# Minibinder mutations against an Arthrobacter beta/gamma crystallin domain protein

Target sequence: MKLAQHLQPTMRKAAVSLTGVCLAAGMLFGGAAAANAANQVDCAGRTDWYILMSDTEEQCFANYGDLNMYMQYVSTISTGNNDGWVTFYDYIEGAWYDSAYRPHWYTGNFNSPVEVTWVHLR

Starting binder, 63 residues: QNNANLTEEQKRQRRRVLQAAFRYAKSAEEAIAIFDDHPELFSEEERARLRRIVRKFFAKKQQ

Structure prediction before any mutation:
Amino acid sequence: MKLAQHLQPTMRKAAVSLTGVCLAAGMLFGGAAAANAANQVDCAGRTDWYILMSDTEEQCFANYGDLNMYMQYVSTISTGNNDGWVTFYDYIEGAWYDSAYRPHWYTGNFNSPVEVTWVHLR
Amino acid sequence: QNNANLTEEQKRQRRRVLQAAFRYAKSAEEAIAIFDDHPELFSEEERARLRRIVRKFFAKKQQ
């Protein structure tokens, strides 16, 4: 019997944390990943962030790069002083898509409810 | 009812339920019944929002 499902959290934490640190040090990917990462910021009433909006919340993002995140029922994108796109799940199509690339100072709406899990800022 | 604390398995389960509702339900009422069968995945507040969404969606399908 394979214990992979039962050991997934343990195997990820025990084996990956030890070897992951060693591999990251050997490959130095940590620095490159940090240099290419977007990040979530406090919106603070500013309009120049990359902003995702739903009926009940907004999430704001900055800096060039990619960020794994999670926001459901997203209806609106406002790019602010950023270019970029998002990766999302369309509940109706039942599939993952990349949104169109949008330039600075674009605002647009999704036609249907979506779940965003990646922000890509360029 | 706080979606920020969902496990990855719960996120997958929510996606399957939402897809079943939007893709396979034949009416807004049928979609709502599907959400109501999963109170562990969707809070009452979230289901209220989903009712608005599915009613708009099915109204557009009648065009």

The target was a Streptomyces killer toxin-like beta/gamma crystallin domain-containing protein from an unclassified Arthrobacter, possibly just one domain of it. The site combined strands and loops. At the start, binder F22 in helix 1 rested against target I92 and P113, while binder I53 in helix 3 lay against target Y73 and P113.

All structures and binding outcomes here came from computation, and none was measured. Each mutant was made from the running best and compared with it.

## R15E

In terms of predicted binding, R15E was a large improvement, and it became the running best. In helix 1, arginine had made no lasting contact, whereas glutamate lay against target Y89. The binder also shifted: its Q19 met target Y91, and its Q19 and R23 hydrogen-bonded to the backbone of target I92. The gain may have owed more to this repositioning than to the negative charge.

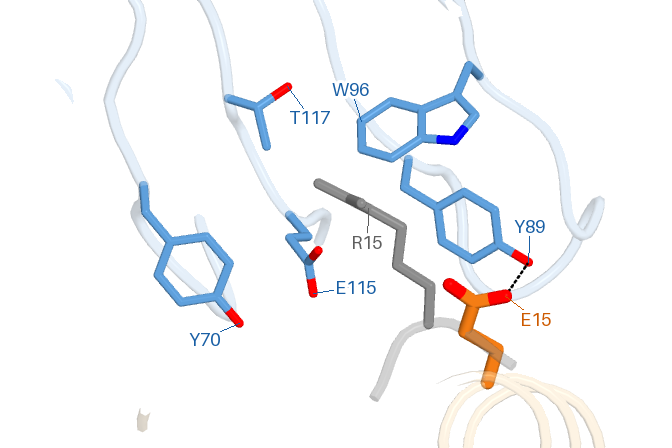
R15E beside target Y70, Y89, W96, E115 and T117, with the old side chain gray, the new one orange and target residues blue. The close-ups each come from a single predicted structure, whose polar contacts are dashed; the discussion ignores those that don't recur across predictions.

## L18N and R52K

L18N with R52K had a strongly unfavorable predicted effect on binding. In helix 1, asparagine kept leucine's contact with target Y91 and added packing and a hydrogen bond with Y73. In helix 3, lysine only grazed target D55, where arginine had formed a salt bridge. The binder moved, its R49 also lost a bridge to D55, and its E15 approached the like-charged target E115. These electrostatic costs plausibly outweighed the new bonds, though neither mutation could be blamed alone.

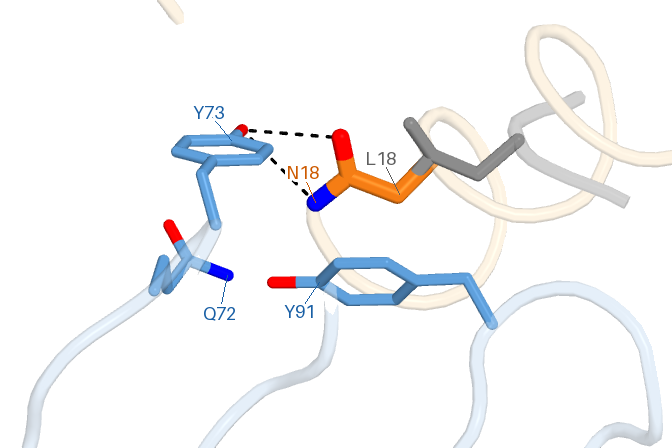
L18N with target Q72, Y73 and Y91.

## R52Y

Computationally, the binder carrying R52Y bound far less favorably than the running best. Tyrosine touched target D55 but, being uncharged, could not replace the salt bridge. Binder R49 also lost its hold on target D55, T56 and Y73. New packing by binder K56 and F57 apparently did not compensate for the lost charge pairing.

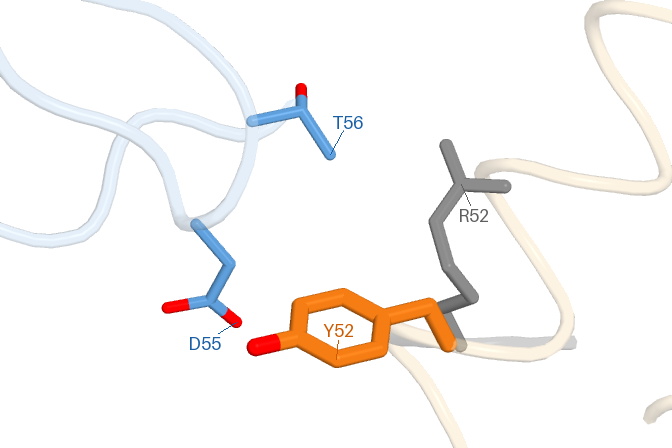
R52Y with target D55 and T56.

## L6F and E15R

L6F with E15R was predicted to bind more tightly and became the running best. The restored arginine lay against target Y89 and W96 and formed a salt bridge with E115, a natural fit for a long cation among aromatic rings and an acid. Binder R14, L18 and R49 gained contacts with target Q72, Y73 and S54, respectively.

This design differed from the start only by L6F, yet neither leucine nor phenylalanine at that loop position steadily touched the target. The contacts did not explain why R15 now engaged.

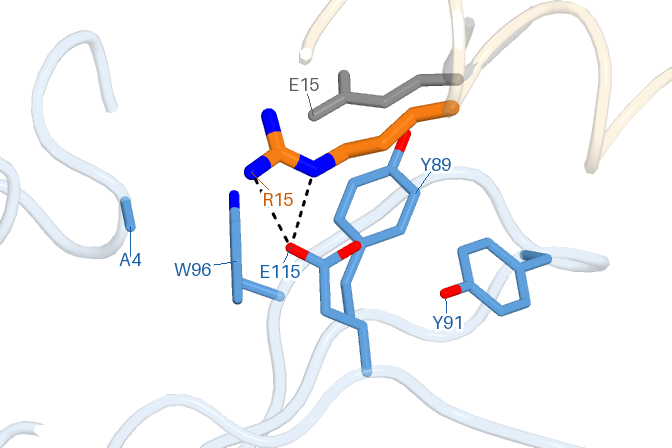
E15R with target A4, Y89, Y91, W96 and E115.

## R49Q

R49Q left modelled binding about as it was and was not kept. In helix 3, arginine had formed a salt bridge with target D55 and hydrogen bonds with S54 and T56. Glutamine hydrogen-bonded to D55 and T56 and still lay against Y73, suggesting that a neutral polar side chain could serve here.

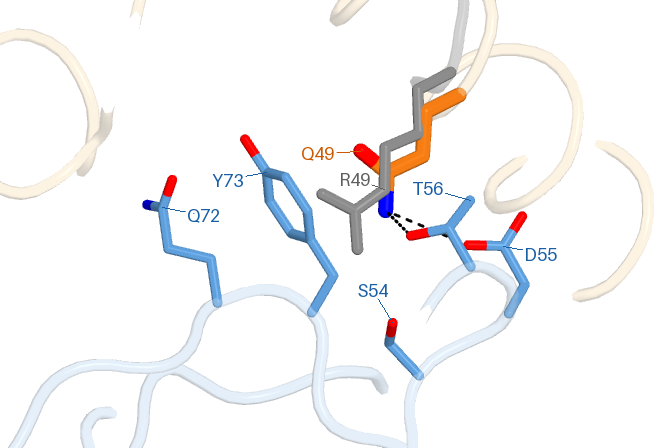
R49Q with target S54, D55, T56, Q72 and Y73.

## Q1I and I53R

In predicted binding, Q1I with I53R was a long step backward, and no reliable bound arrangement emerged. The terminal Q1 had made no lasting contact, while I53 had fitted against target D55 and Y73. Crowding by the long, charged arginine was a plausible cause, although the mutations were not separated.

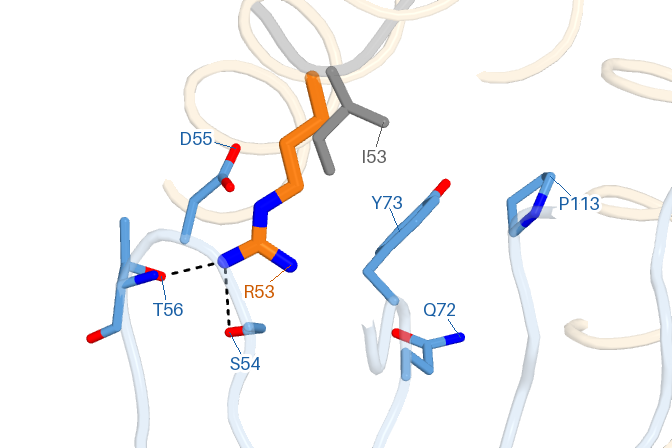
I53R with target S54, D55, T56, Q72, Y73 and P113.

## R23H

The computed effect of R23H on binding was strongly unfavorable. Like arginine, histidine in this helix 1 position touched target I92 and hydrogen-bonded to its backbone. Across the interface, binder R49 and I53 lost packing against target D55, but the local contacts did not account for so large a drop.

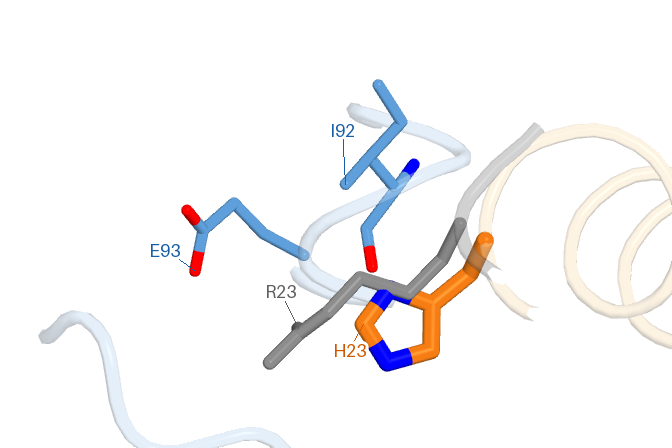
R23H with target I92 and E93.

## Q19H and R23K

The binder carrying Q19H and R23K bound more favorably in the calculation and became the running best. Q19 had touched target Y91 and hydrogen-bonded to the I92 backbone. Histidine bonded to the backbone of Y91, I92 and G94 and rested against E93 and G94. Lysine kept arginine's packing on I92 but lost its hydrogen bond. Histidine's ring can both donate and accept hydrogen bonds, which may have suited this exposed backbone, but the credit belonged to the pair.

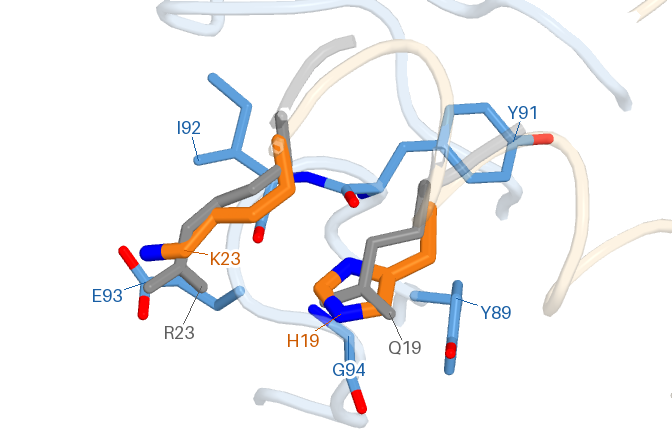
Q19H and R23K with target Y89, Y91, I92, E93 and G94.

## N3P and F57Y

N3P with F57Y was predicted to be far looser than the running best. N3, in the binder's opening loop, had touched target Y70, and F57 in helix 3 had lain against target I92 and S112. Proline restricts the backbone and tyrosine adds a hydroxyl, but without a dependable pose neither change could be tied to the loss.

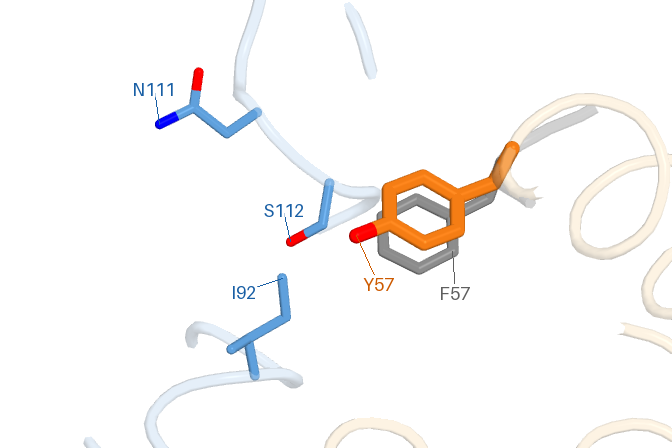
F57Y overlaid on the earlier design's pose, with target I92, N111 and S112.

## L18Q and E46Y

L18Q with E46Y greatly weakened predicted binding, leaving the binder's placement uncertain. Both original residues had engaged target Y73: L18 packed against it and Y91, while E46 in helix 3 hydrogen-bonded to it. Replacing a nonpolar contact and a charged hydrogen-bond acceptor together may have undermined the grip on that tyrosine.

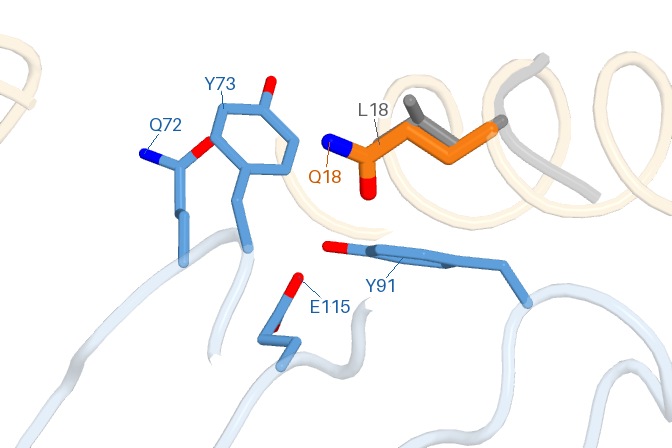
L18Q overlaid on the earlier design's pose, with target Q72, Y73, Y91 and E115.

## K23E and F42I

For modelled binding, K23E with F42I was a step backward. K23 had rested on target I92, and the binder's loop residue F42 had brushed target Y73; neither replacement held a contact. The binder shifted, gaining some contacts but losing those of its L18 with target Y73 and its R49 with S54. Repulsion between the new glutamate and target E93 was one possible contributor.

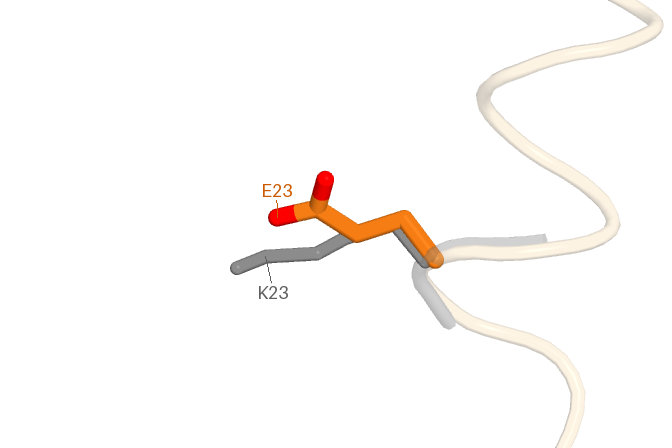
K23E with the old binder overlaid on the new pose and no target residue near enough to draw.

## R15G and H19F

R15G with H19F had a strongly unfavorable computed effect, and no trustworthy pose remained. Glycine removed the side chain that had reached target Y89, W96 and E115, and it also tends to destabilize helices. Phenylalanine lacked the ring nitrogens that let histidine bond to the target backbone. Either loss could have mattered.

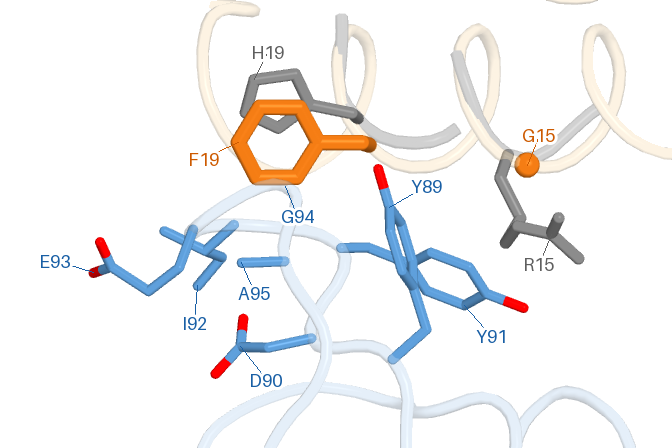
H19F and R15G overlaid on the earlier design's pose, with target Y89, D90, Y91, I92, E93, G94 and A95.

## N3D and F57Y

Computationally, the binder carrying N3D and F57Y bound comparably to the running best, which stayed in place. Aspartate kept the contact with target Y70, and tyrosine kept those with I92 and S112. The extra hydroxyl was therefore tolerable, at least alongside N3D.

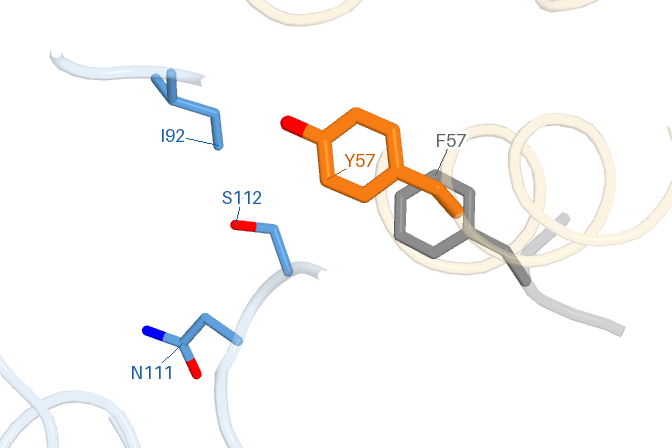
F57Y with target I92, N111 and S112.

## R14K and I53K

R14K with I53K was predicted to be much looser, with no convincing bound pose. R14 in helix 1 had hydrogen-bonded to target Q72, which the shorter lysine might not reach. I53K, like I53R, put a long cation where a compact hydrophobic group had met target D55 and Y73. Both results suggested a preference for isoleucine, though each involved a second mutation.

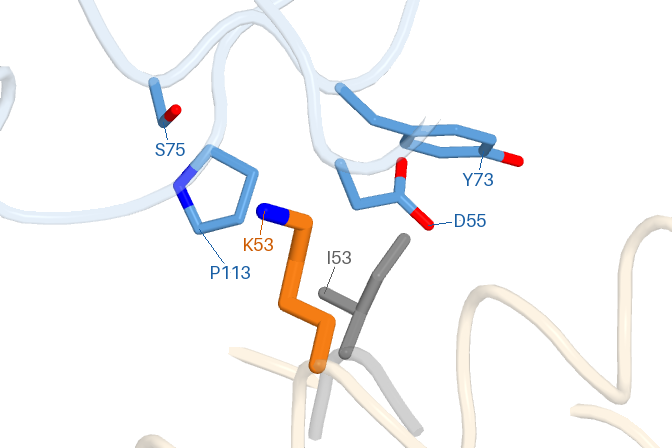
I53K overlaid on the earlier design's pose, with target D55, Y73, S75 and P113.

## F22K and L50I

F22K with L50I sharply weakened modelled binding, and the binder could not be placed with confidence. F22 had covered target Y91, I92 and P113, a largely nonpolar patch that would offer a charged lysine little. L50I was chemically milder, but branching near the backbone could have disturbed helix 3's contact with target Y73.

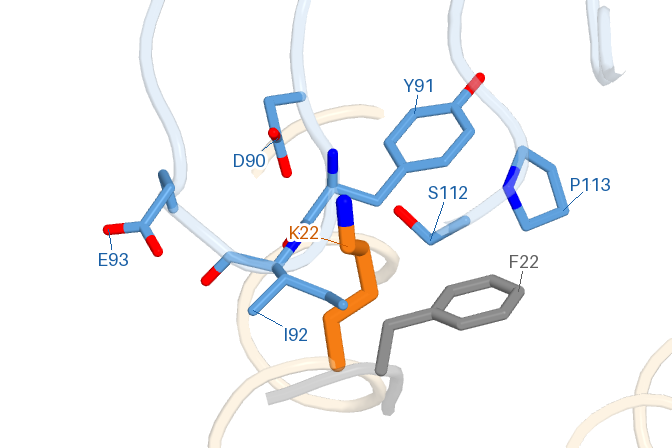
F22K overlaid on the earlier design's pose, with target D90, Y91, I92, E93, S112 and P113.

## N3P

In terms of predicted binding, N3P was neither a gain nor a loss, and it was not kept. Proline gave up the contact with target Y70, which thus seemed dispensable, and binder R49 lost packing on target T56. Since F57Y had also been tolerated with N3D, the earlier drop with N3P and F57Y appeared specific to that combination, for reasons the contacts did not reveal.

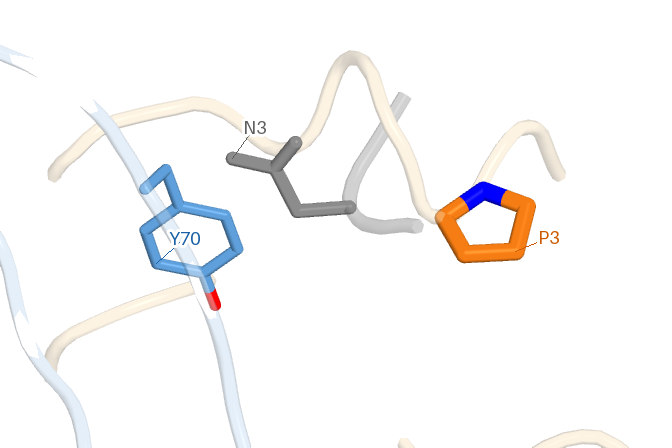
N3P with target Y70.

## L18F and F57M

The predicted effect of L18F with F57M was strongly unfavorable. Phenylalanine at 18 still touched target Y73 and Y91, while methionine at 57 kept I92 but lost S112. Binder F22 lost target P113, and binder R49 and I53 lost packing on D55. Extra bulk at 18 or the missing ring at 57 may have loosened the wider fit.

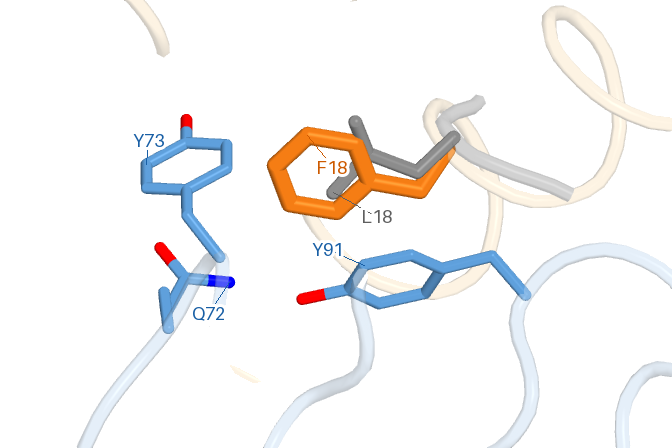
L18F with target Q72, Y73 and Y91.

## The overall best design

The best design came from the Q19H and R23K mutant and also carried L6F, with position 15 back to arginine. It was predicted to bind far better than the start, through a confidently modelled interface.

Final sequence: QNNANFTEEQKRQRRRVLHAAFKYAKSAEEAIAIFDDHPELFSEEERARLRRIVRKFFAKKQQ

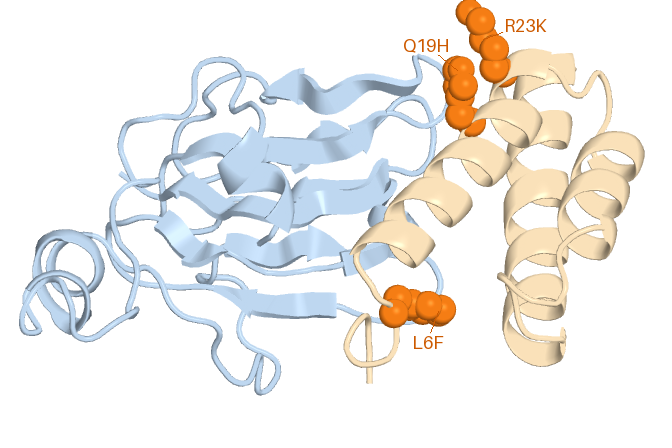
The final complex, with the target pale blue, the binder pale orange and side chains differing from the start as orange spheres.

## What this target wanted from a binder

The predictions favored a nonpolar center shared by two helices. Binder F22 covered target Y91, I92 and P113, binder L18, L50 and I53 gathered around target Y73, and an aromatic ring at 57 met target I92 and S112.

Polar contacts surrounded that center. The favored design paired binder R15 with target Y89, W96 and E115, binder H19 with the Y91–G94 backbone, binder R14 with Q72 and binder E46 with Y73. Binder position 49 accepted arginine or glutamine beside target D55 and T56, position 23 did well with arginine or lysine, and position 3 was permissive. F6 belonged to the favored design despite having no steady target contact.

The clearest changes to avoid were R23H and R52Y, each predicted to be costly alone in the design where it was tried. Paired mutations argued more tentatively against charge at 22 or 53, polar or bulkier residues at 18, an acid at 23, methionine at 57, and removing the polar side chains at 15 and 19.